The target is a CSD domain-containing protein from the Asgard group.

Target sequence: MKGTIKRILYEKNFGFLSVEDEEKDIFFHRSGVKEDFNDLRDGEEVEFEIEDKERGPQATNIVKI

Starting nanobody, numbered sequentially along the chain: EVQLLESGGGLVQPGGSLRLSCAASGRTSDALFYAWFRQAPGKERELVSEIFDGEPPLYADSVKGRFTISRDNSKNTLYLQMNSLKPEDTAVYYCNAFRPRRGDYEDYWGQGTLVTVSS

Predicted starting complex, target first:
């Protein structure tokens, strides 16, 4: 899936993606990012997968396009 | 609602050890990430350690090898074992929990417990 980084909370190690035609942003944790989390910026396009984890659905395998 | 209550802070000499506890109560059975933060006088609050499912805990570089985070699920209690304490570890330590929501998150903090490392 493709999405755009909407918000990153660097000090808390998580963020949110937006996806075209989705009303709600998708949560991701630092552990789901294949690249350096601290190099991600708001507005960057990424490719990712959705996993159903114990804490709910998360974006994982996140890479910059 | 989640309530967090820290304990275990105090005065300790350099090289000493302390174990901080954080008792969690309320709606704690789902979707919480737990962490320890600290804030020294005149400094910004910083992450010390974070625990989450399926991955090793995260540690700030300044505490790696000295601090260990753990959780006792049967008691809903988070721990921070602090060994080889240094004066720069002096801070108020805060227990933090957050729960992701669609588009946002719930954020819960304890009152903090003071750790002073001094001769």
């Amino acid at each position: 899936m493709k999405g755009t980084i909407k918000r990153i909370l660097y000090e808390k190690n998580f963020g949110f993606l937006s996806v075209e035609d989705e009303e709600k942003d998708i949560f991701f944790h630092r552990s789901g990012v294949k690249e350096d989390f601290n190099d991600l910026r708001d507005g960057e396009e990424v490719e990712f997968e959705i996993e159903d984890k114990e804490r709910g659905p998360q974006a994982t395998n996140i890479v910059k396009i | 609602e989640v309530q967090l209550l820290e304990s275990g802070g105090g005065l300790v000499q350099p090289g000493g050890s302390l174990r901080l506890s954080c008792a969690a109560s309320g709606r704690t059975s789902d979707a919480l990430f737990y962490a320890w933060f600290r804030q020294a006088p005149g400094k910004e609050r910083e992450l010390v350690s974070e625990i989450f499912d399926g991955e090793p805990p995260l540690y700030a570089d300044s505490v790696k090898g000295r601090f260990t985070i753990s959780r006792d699920n049967s008691k809903n209690t988070l721990y921070l074992q602090m060994n080889s304490l240094k004066p720069e570890d002096t801070a108020v330590y805060y227990c933090n929990a957050f729960r992701p929501r669609r588009g946002d998150y719930e954020d819960y903090w304890g009152q903090g417990t003071l750790v002073t490392v001094s001769s």

All structures and changes in binding here are computed predictions, not measurements.

## Variant 1

Problem: Binder F33 in CDR1 rests against target F27 and R55, and Y105 in CDR3 against target L9, F14 and F16. Is the target predicted to be bound less tightly after F33→Y and Y105→R?

Solution: No, about equally tightly, so the starting design stays. Y33 meets target K12 and F14 and hydrogen-bonds to the K12 backbone. R105 keeps only the F16 contact and nears the like-charged target R7. Gains and losses may cancel.

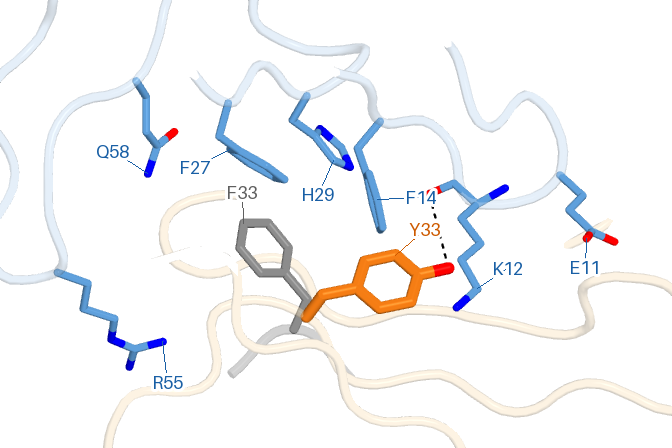
F33→Y near target K12, F14, F27 and R55, with the old side chain gray, the new one orange and target residues blue. Here and below, any dashes link polar atoms that lie close in one sampled model; the discussion ignores those that don't recur across predictions.

## Variant 2

Problem: Binder F33 contacts target F27 and R55, while D104 in CDR3 grazes target F16. Is predicted binding better after F33→L and D104→S, or not?

Solution: Not better; roughly unchanged, and neither substitution is kept. The variant cannot be placed reliably on the target, so this is weak evidence that leucine can replace the ring.

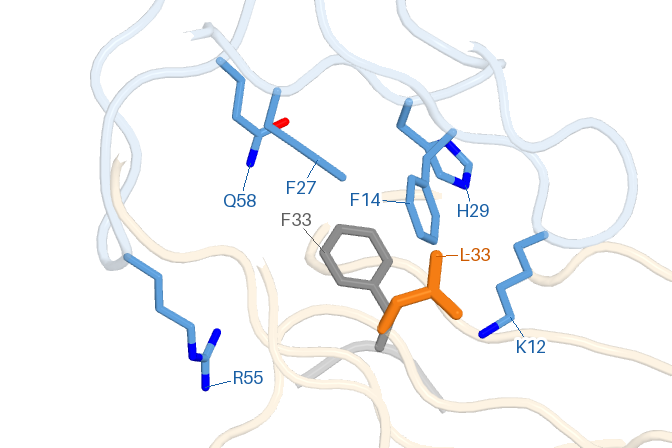
F33→L near target F14, F27 and R55.

## Variant 3

Problem: Binder A31 in CDR1 touches target R55. D53 in CDR2 forms a salt bridge with that arginine, close to the like-charged target E54. Are A31→S and D53→E likely to gain or lose affinity?

Solution: Likely neither, and the starting design stays. S31 still touches R55. The longer E53 lies against E54 and loses the salt bridge, so that bridge alone seems not to be decisive here.

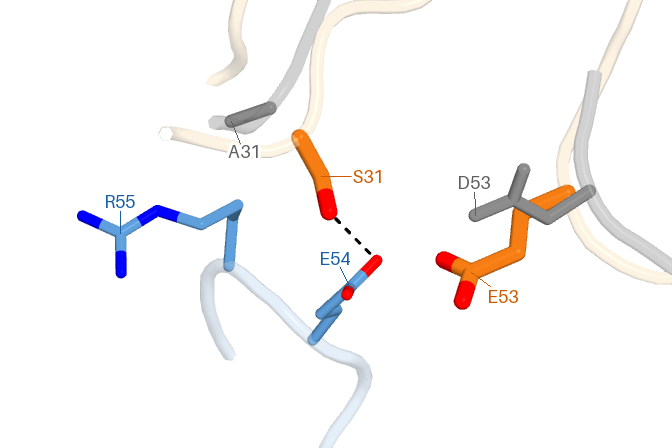
D53→E and A31→S with target E54 and R55.

## Variant 4

Problem: Binder F52 in CDR2 leans on target H29, and R102 in CDR3 on target K24. Are F52→L and R102→P tolerated without loss of predicted affinity?

Solution: Yes, and it even improves, making this the best design so far. L52 retains the H29 contact, P102 has no lasting partner, and binder D53 gains hydrogen bonds involving target K53 and the E54 backbone. The smaller leucine may let CDR2 settle closer, or proline may stiffen CDR3; their effects cannot be separated.

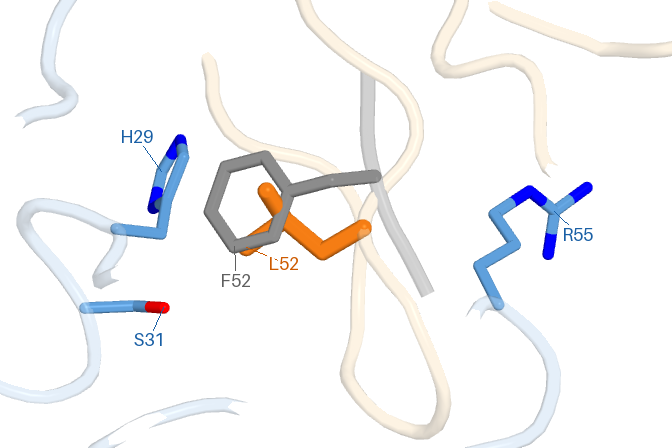
F52→L near target H29, S31 and R55.

## Variant 5

Problem: Binder F33 lies against target F27 and R55, and Y105 now against target L9, K12 and F14. Suppose F33→G and Y105→W were present. Would the model make this a poorer binder?

Solution: Yes, a much poorer one, and both are dropped. No reliable pose emerges. Glycine removes the whole side chain facing F27 and tryptophan may crowd its site, so either could be responsible.

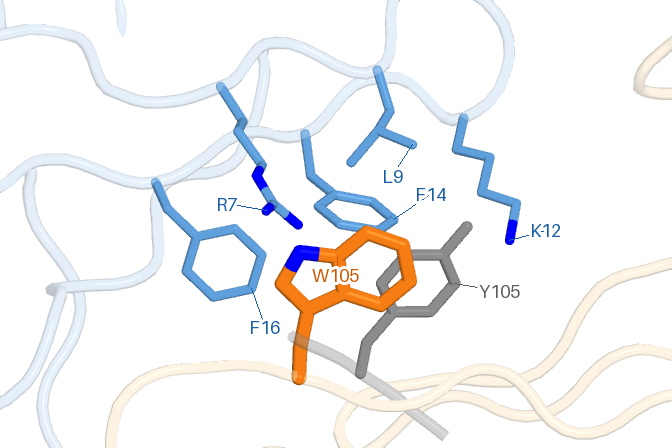
Y105→W near target L9, K12, F14 and F16.

## Variant 6

Problem: Binder F33 touches target F27 and R55, and F98 in CDR3 sits on target F14 and F27. Is the target expected to be bound less tightly after F33→L and F98→Q?

Solution: Yes, far less tightly; the pair is discarded, and its pose is uncertain. F33→L made little difference in variant 2, albeit in another background, so suspicion falls on Q98. A polar amide is probably a poor partner for the target's exposed aromatic rings.

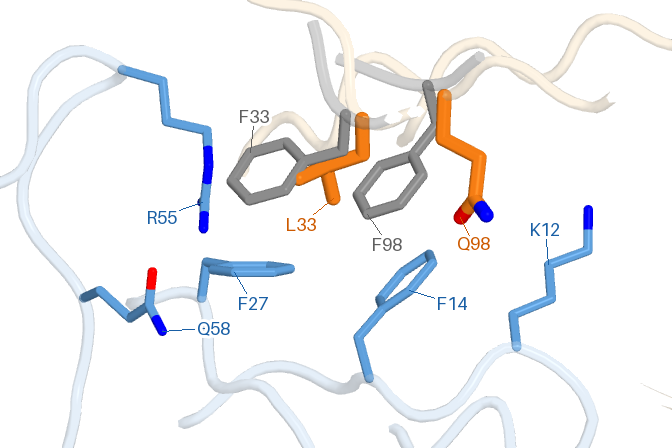
F33→L and F98→Q near target F14, F27 and R55.

## Variant 7

Problem: Binder A31 only brushes target R55, while Y105 contacts target L9, K12 and F14. Is computed binding better after A31→S and Y105→F, or not?

Solution: Not better; about the same, so variant 4 remains the best design so far. S31 is as marginal as alanine. F105 keeps tyrosine's partners and also reaches target F16, suggesting that the hydroxyl contributes little.

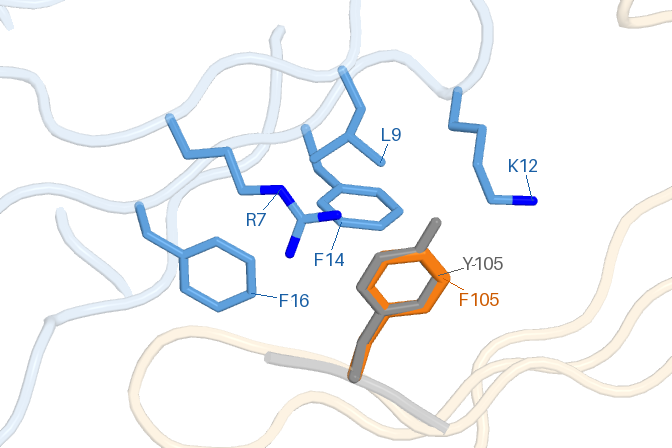
Y105→F with target L9, K12, F14 and F16.

## Variant 8

Problem: Binder D53 nestles against target K53, E54 and R55 in a web of hydrogen bonds, and F98 covers target F14 and F27. Are D53→R and F98→L likely to gain or lose affinity?

Solution: Likely to lose a great deal, and neither is kept. With no dependable pose, the reasons are conjecture: arginine brings positive charge toward the target's K53 and R55, while leucine gives up aromatic packing.

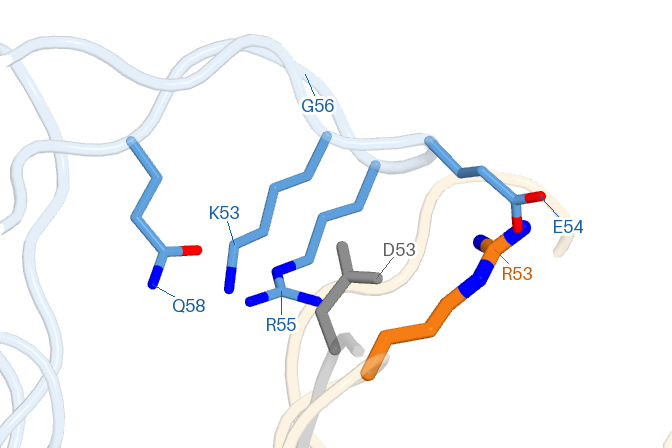
D53→R near target K53, E54 and R55.

## Variant 9

Problem: Binder E50 in CDR2 hydrogen-bonds to target H29, and P100 in CDR3 touches target F27. Are E50→R and P100→I tolerated without loss of predicted affinity?

Solution: No, much is lost, and the pair is dropped. The model finds no convincing pose. Isoleucine stays nonpolar, so the likelier cause is arginine, which reverses the charge and may break the bond to H29.

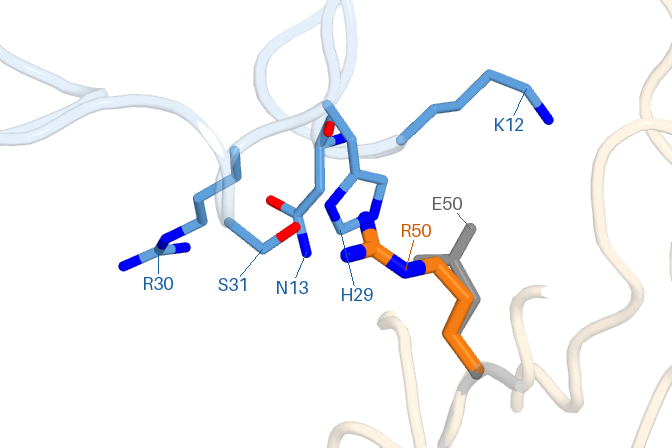
E50→R, overlaid on the earlier design's pose, near target N13, H29 and R30.

## Variant 10

Problem: Binder L58 in CDR2 skims target N13 and H29, and P100 rests on target F27. Suppose L58→F and P100→V were present. Would this be a poorer binder in the model?

Solution: No, a much better one, and it becomes the best design so far. V100 stays on F27, while F58 only skims target N13 and R30. Binder L47 now meets target N13, and binder E55 hydrogen-bonds to target S31. Valine may fit the ring better or relax the loop, but neither substitution is isolated, and these modest contact changes do not fully explain the gain.

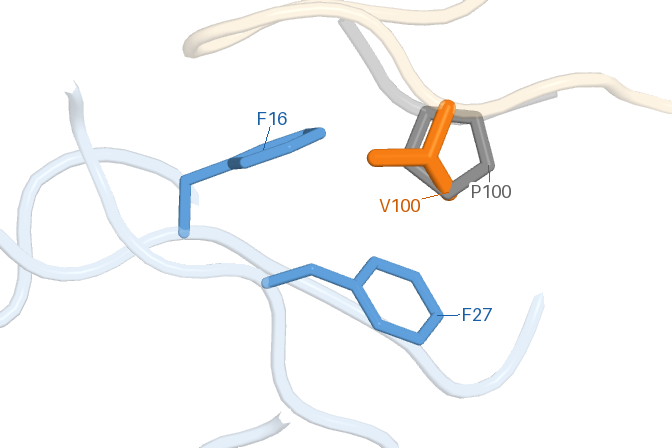
P100→V with target F16 and F27.

## Variant 11

Problem: Binder S29 in CDR1 has no lasting target contact, and F98 lies on target F14 and F27. Is the target predicted to be bound less tightly after S29→D and F98→Y?

Solution: No, more tightly, and both are carried forward in the best design so far. Y98 keeps the same aromatic partners and D29 still has none, so the contacts do not explain the improvement. Extra negative charge may suit the target's basic residues.

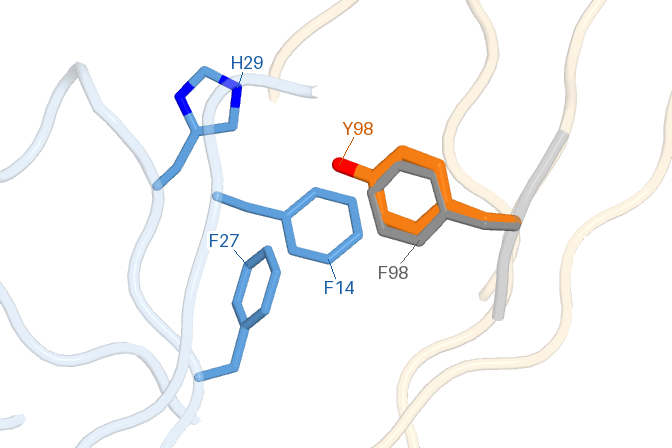
F98→Y with target F14, F27 and H29.

## Variant 12

Problem: Binder L32 in CDR1 hydrogen-bonds through its backbone to target R55. D53 hydrogen-bonds along target K53, E54 and R55 and forms a salt bridge with R55. Is predicted binding better after L32→Y and D53→Y, or not?

Solution: Not. It is far worse, and both are dropped. Neither tyrosine holds a steady contact. Binder L52 and E55 leave target H29 and S31 for R55, which apparently cannot make up for the lost grip on the target loop.

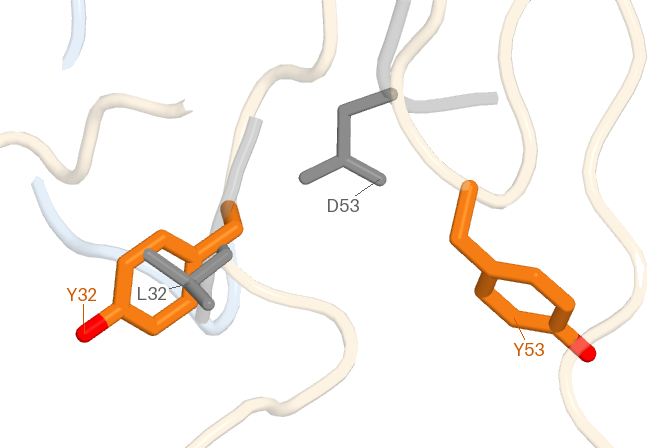
D53→Y and L32→Y, with the old binder overlaid on the new pose and no target residue near enough to draw.

## Variant 13

Problem: Binder D53 holds the target loop from K53 to R55, and V100 touches target F27. Are D53→Y and V100→P likely to gain or lose affinity?

Solution: Likely to lose heavily, so variant 11 stays. P100 still touches F27, but Y53 retains just a backbone hydrogen bond to R55, and binder L32 loses its own. Binder G103 gains a backbone bond with target D25, yet the weakened loop grip, and perhaps the return to proline, seem to outweigh it.

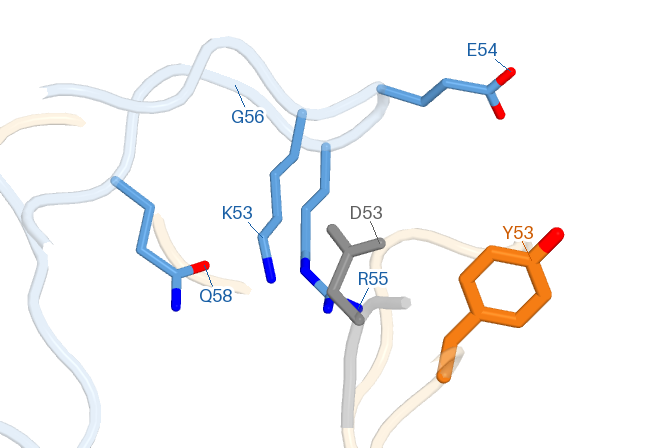
D53→Y near target K53, E54 and R55.

## Variant 14

Problem: Binder D30 in CDR1 grazes target R55, while D53 engages target K53, E54 and R55. Are D30→S and D53→Y tolerated without loss of computed affinity?

Solution: No, the loss is large, and neither is kept. S30 gains a backbone hydrogen bond to R55, but Y53 merely leans on that arginine. Both substitutions remove negative charge near it, and the recurring losses with Y53 suggest that a bulky neutral ring cannot replace aspartate.

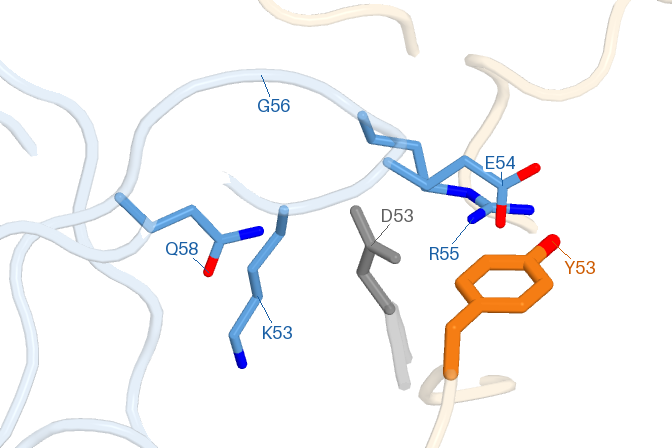
D53→Y beside target K53, E54, R55 and G56.

## Variant 15

Problem: Binder V100 contacts target F27, and D104 now forms a salt bridge with target R7. Suppose V100→T and D104→Y were present. Would this be predicted to be a poorer binder?

Solution: Yes, a poorer one, and the pair is dropped. T100 still meets F27 but offers it a polar hydroxyl in place of a methyl group. Y104 gives up the salt bridge and only brushes target F16. Either change could contribute.

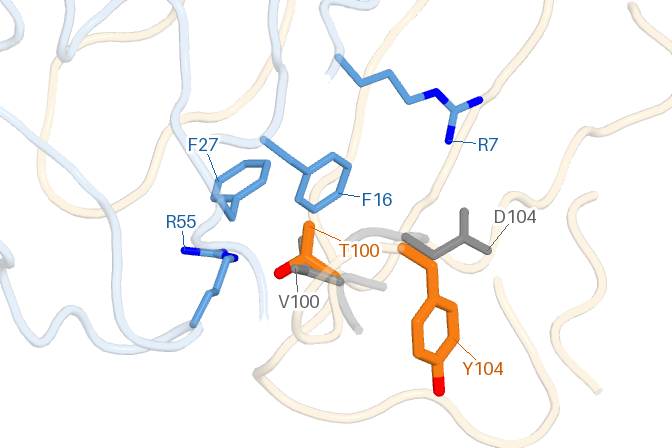
V100→T and D104→Y near target R7, F16 and F27.

## Variant 16

Problem: Binder D53 grips target K53, E54 and R55, and D104 pairs with target R7. Is the target expected to be bound less tightly after D53→Y and D104→G?

Solution: Yes, less tightly, so variant 11 stays. The binder shifts: Y53 contacts E54 and R55, G104 has no partner, and binder L32 moves onto target F14 and F27 as F33 moves to target K12. This repacking may soften the loss, which is smaller than in the other Y53 variants.

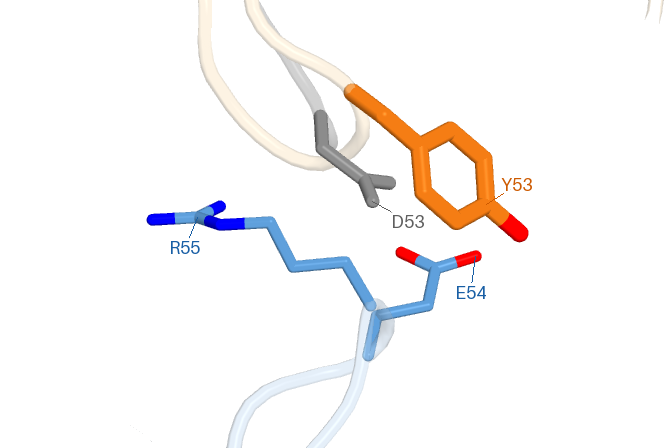
D53→Y near target E54 and R55, with the old binder overlaid on the new pose.

## Variant 17

Problem: The backbone of binder L32 hydrogen-bonds to target R55, and D107 in CDR3 forms a salt bridge with target K12. Is modelled binding better after L32→M and D107→A, or not?

Solution: Not. It is much worse, and both are discarded. M32 preserves the backbone bond, whereas A107 loses the salt bridge and binder N96 also loses its hydrogen bond to K12. Leaving that lysine without its polar partners is the likelier cause.

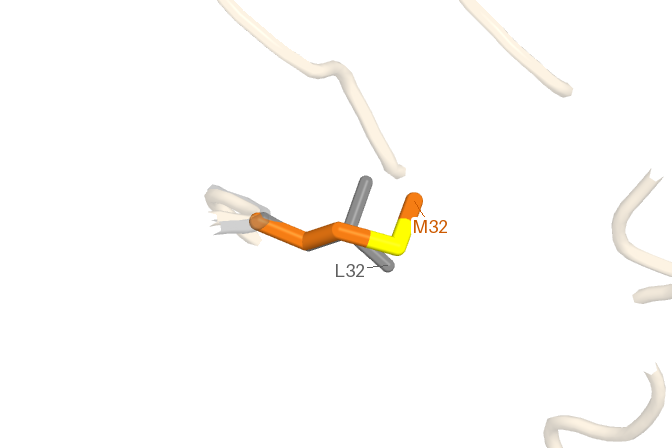
L32→M, with no target residue near enough to draw.

## Variant 18

Problem: Binder Y98 covers target F14 and F27, while G103 in CDR3 lightly touches target R7, F16 and D25. Are Y98→G and G103→L likely to gain or lose affinity?

Solution: Likely to lose much of it, and neither is kept. No trustworthy pose is found. Glycine at 98 removes the ring facing the target's aromatic patch, and leucine at 103 may crowd or strain the loop.

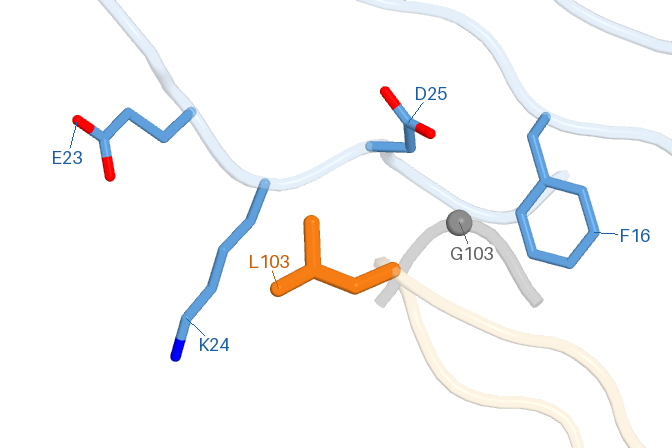
G103→L near target F16, K24 and D25.

## What this target wants

The best design overall is variant 11, predicted to bind far better than the start, with a confidently modelled interface. It carries S29→D, F52→L, L58→F, F98→Y, P100→V and R102→P.

Final sequence: EVQLLESGGGLVQPGGSLRLSCAASGRTDDALFYAWFRQAPGKERELVSEILDGEPPFYADSVKGRFTISRDNSKNTLYLQMNSLKPEDTAVYYCNAYRVRPGDYEDYWGQGTLVTVSS

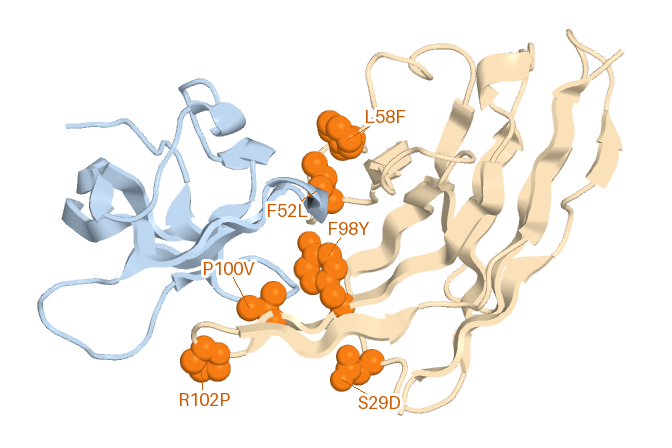
The whole final complex, with the target pale blue, the binder pale orange and side chains that differ from the start as orange spheres.

Because substitutions came in pairs, preferences at single positions are inferences. The predictions favor covering target F14 and F27 with an aromatic ring at binder position 98, supported by F33 and a compact nonpolar valine at 100. Tyrosine and phenylalanine serve equally at binder 105, against target L9, K12 and F14.

Around this core they favor acidic side chains: binder D53 at the target loop from K53 to R55, D107 at target K12, E50 at target H29 beside binder L52, and, less certainly, D104 at target R7. They disfavor variants that remove the ring at binder 98, put glycine at 33, place tyrosine or arginine at 53, reverse the charge at 50, or take away the acid at 107.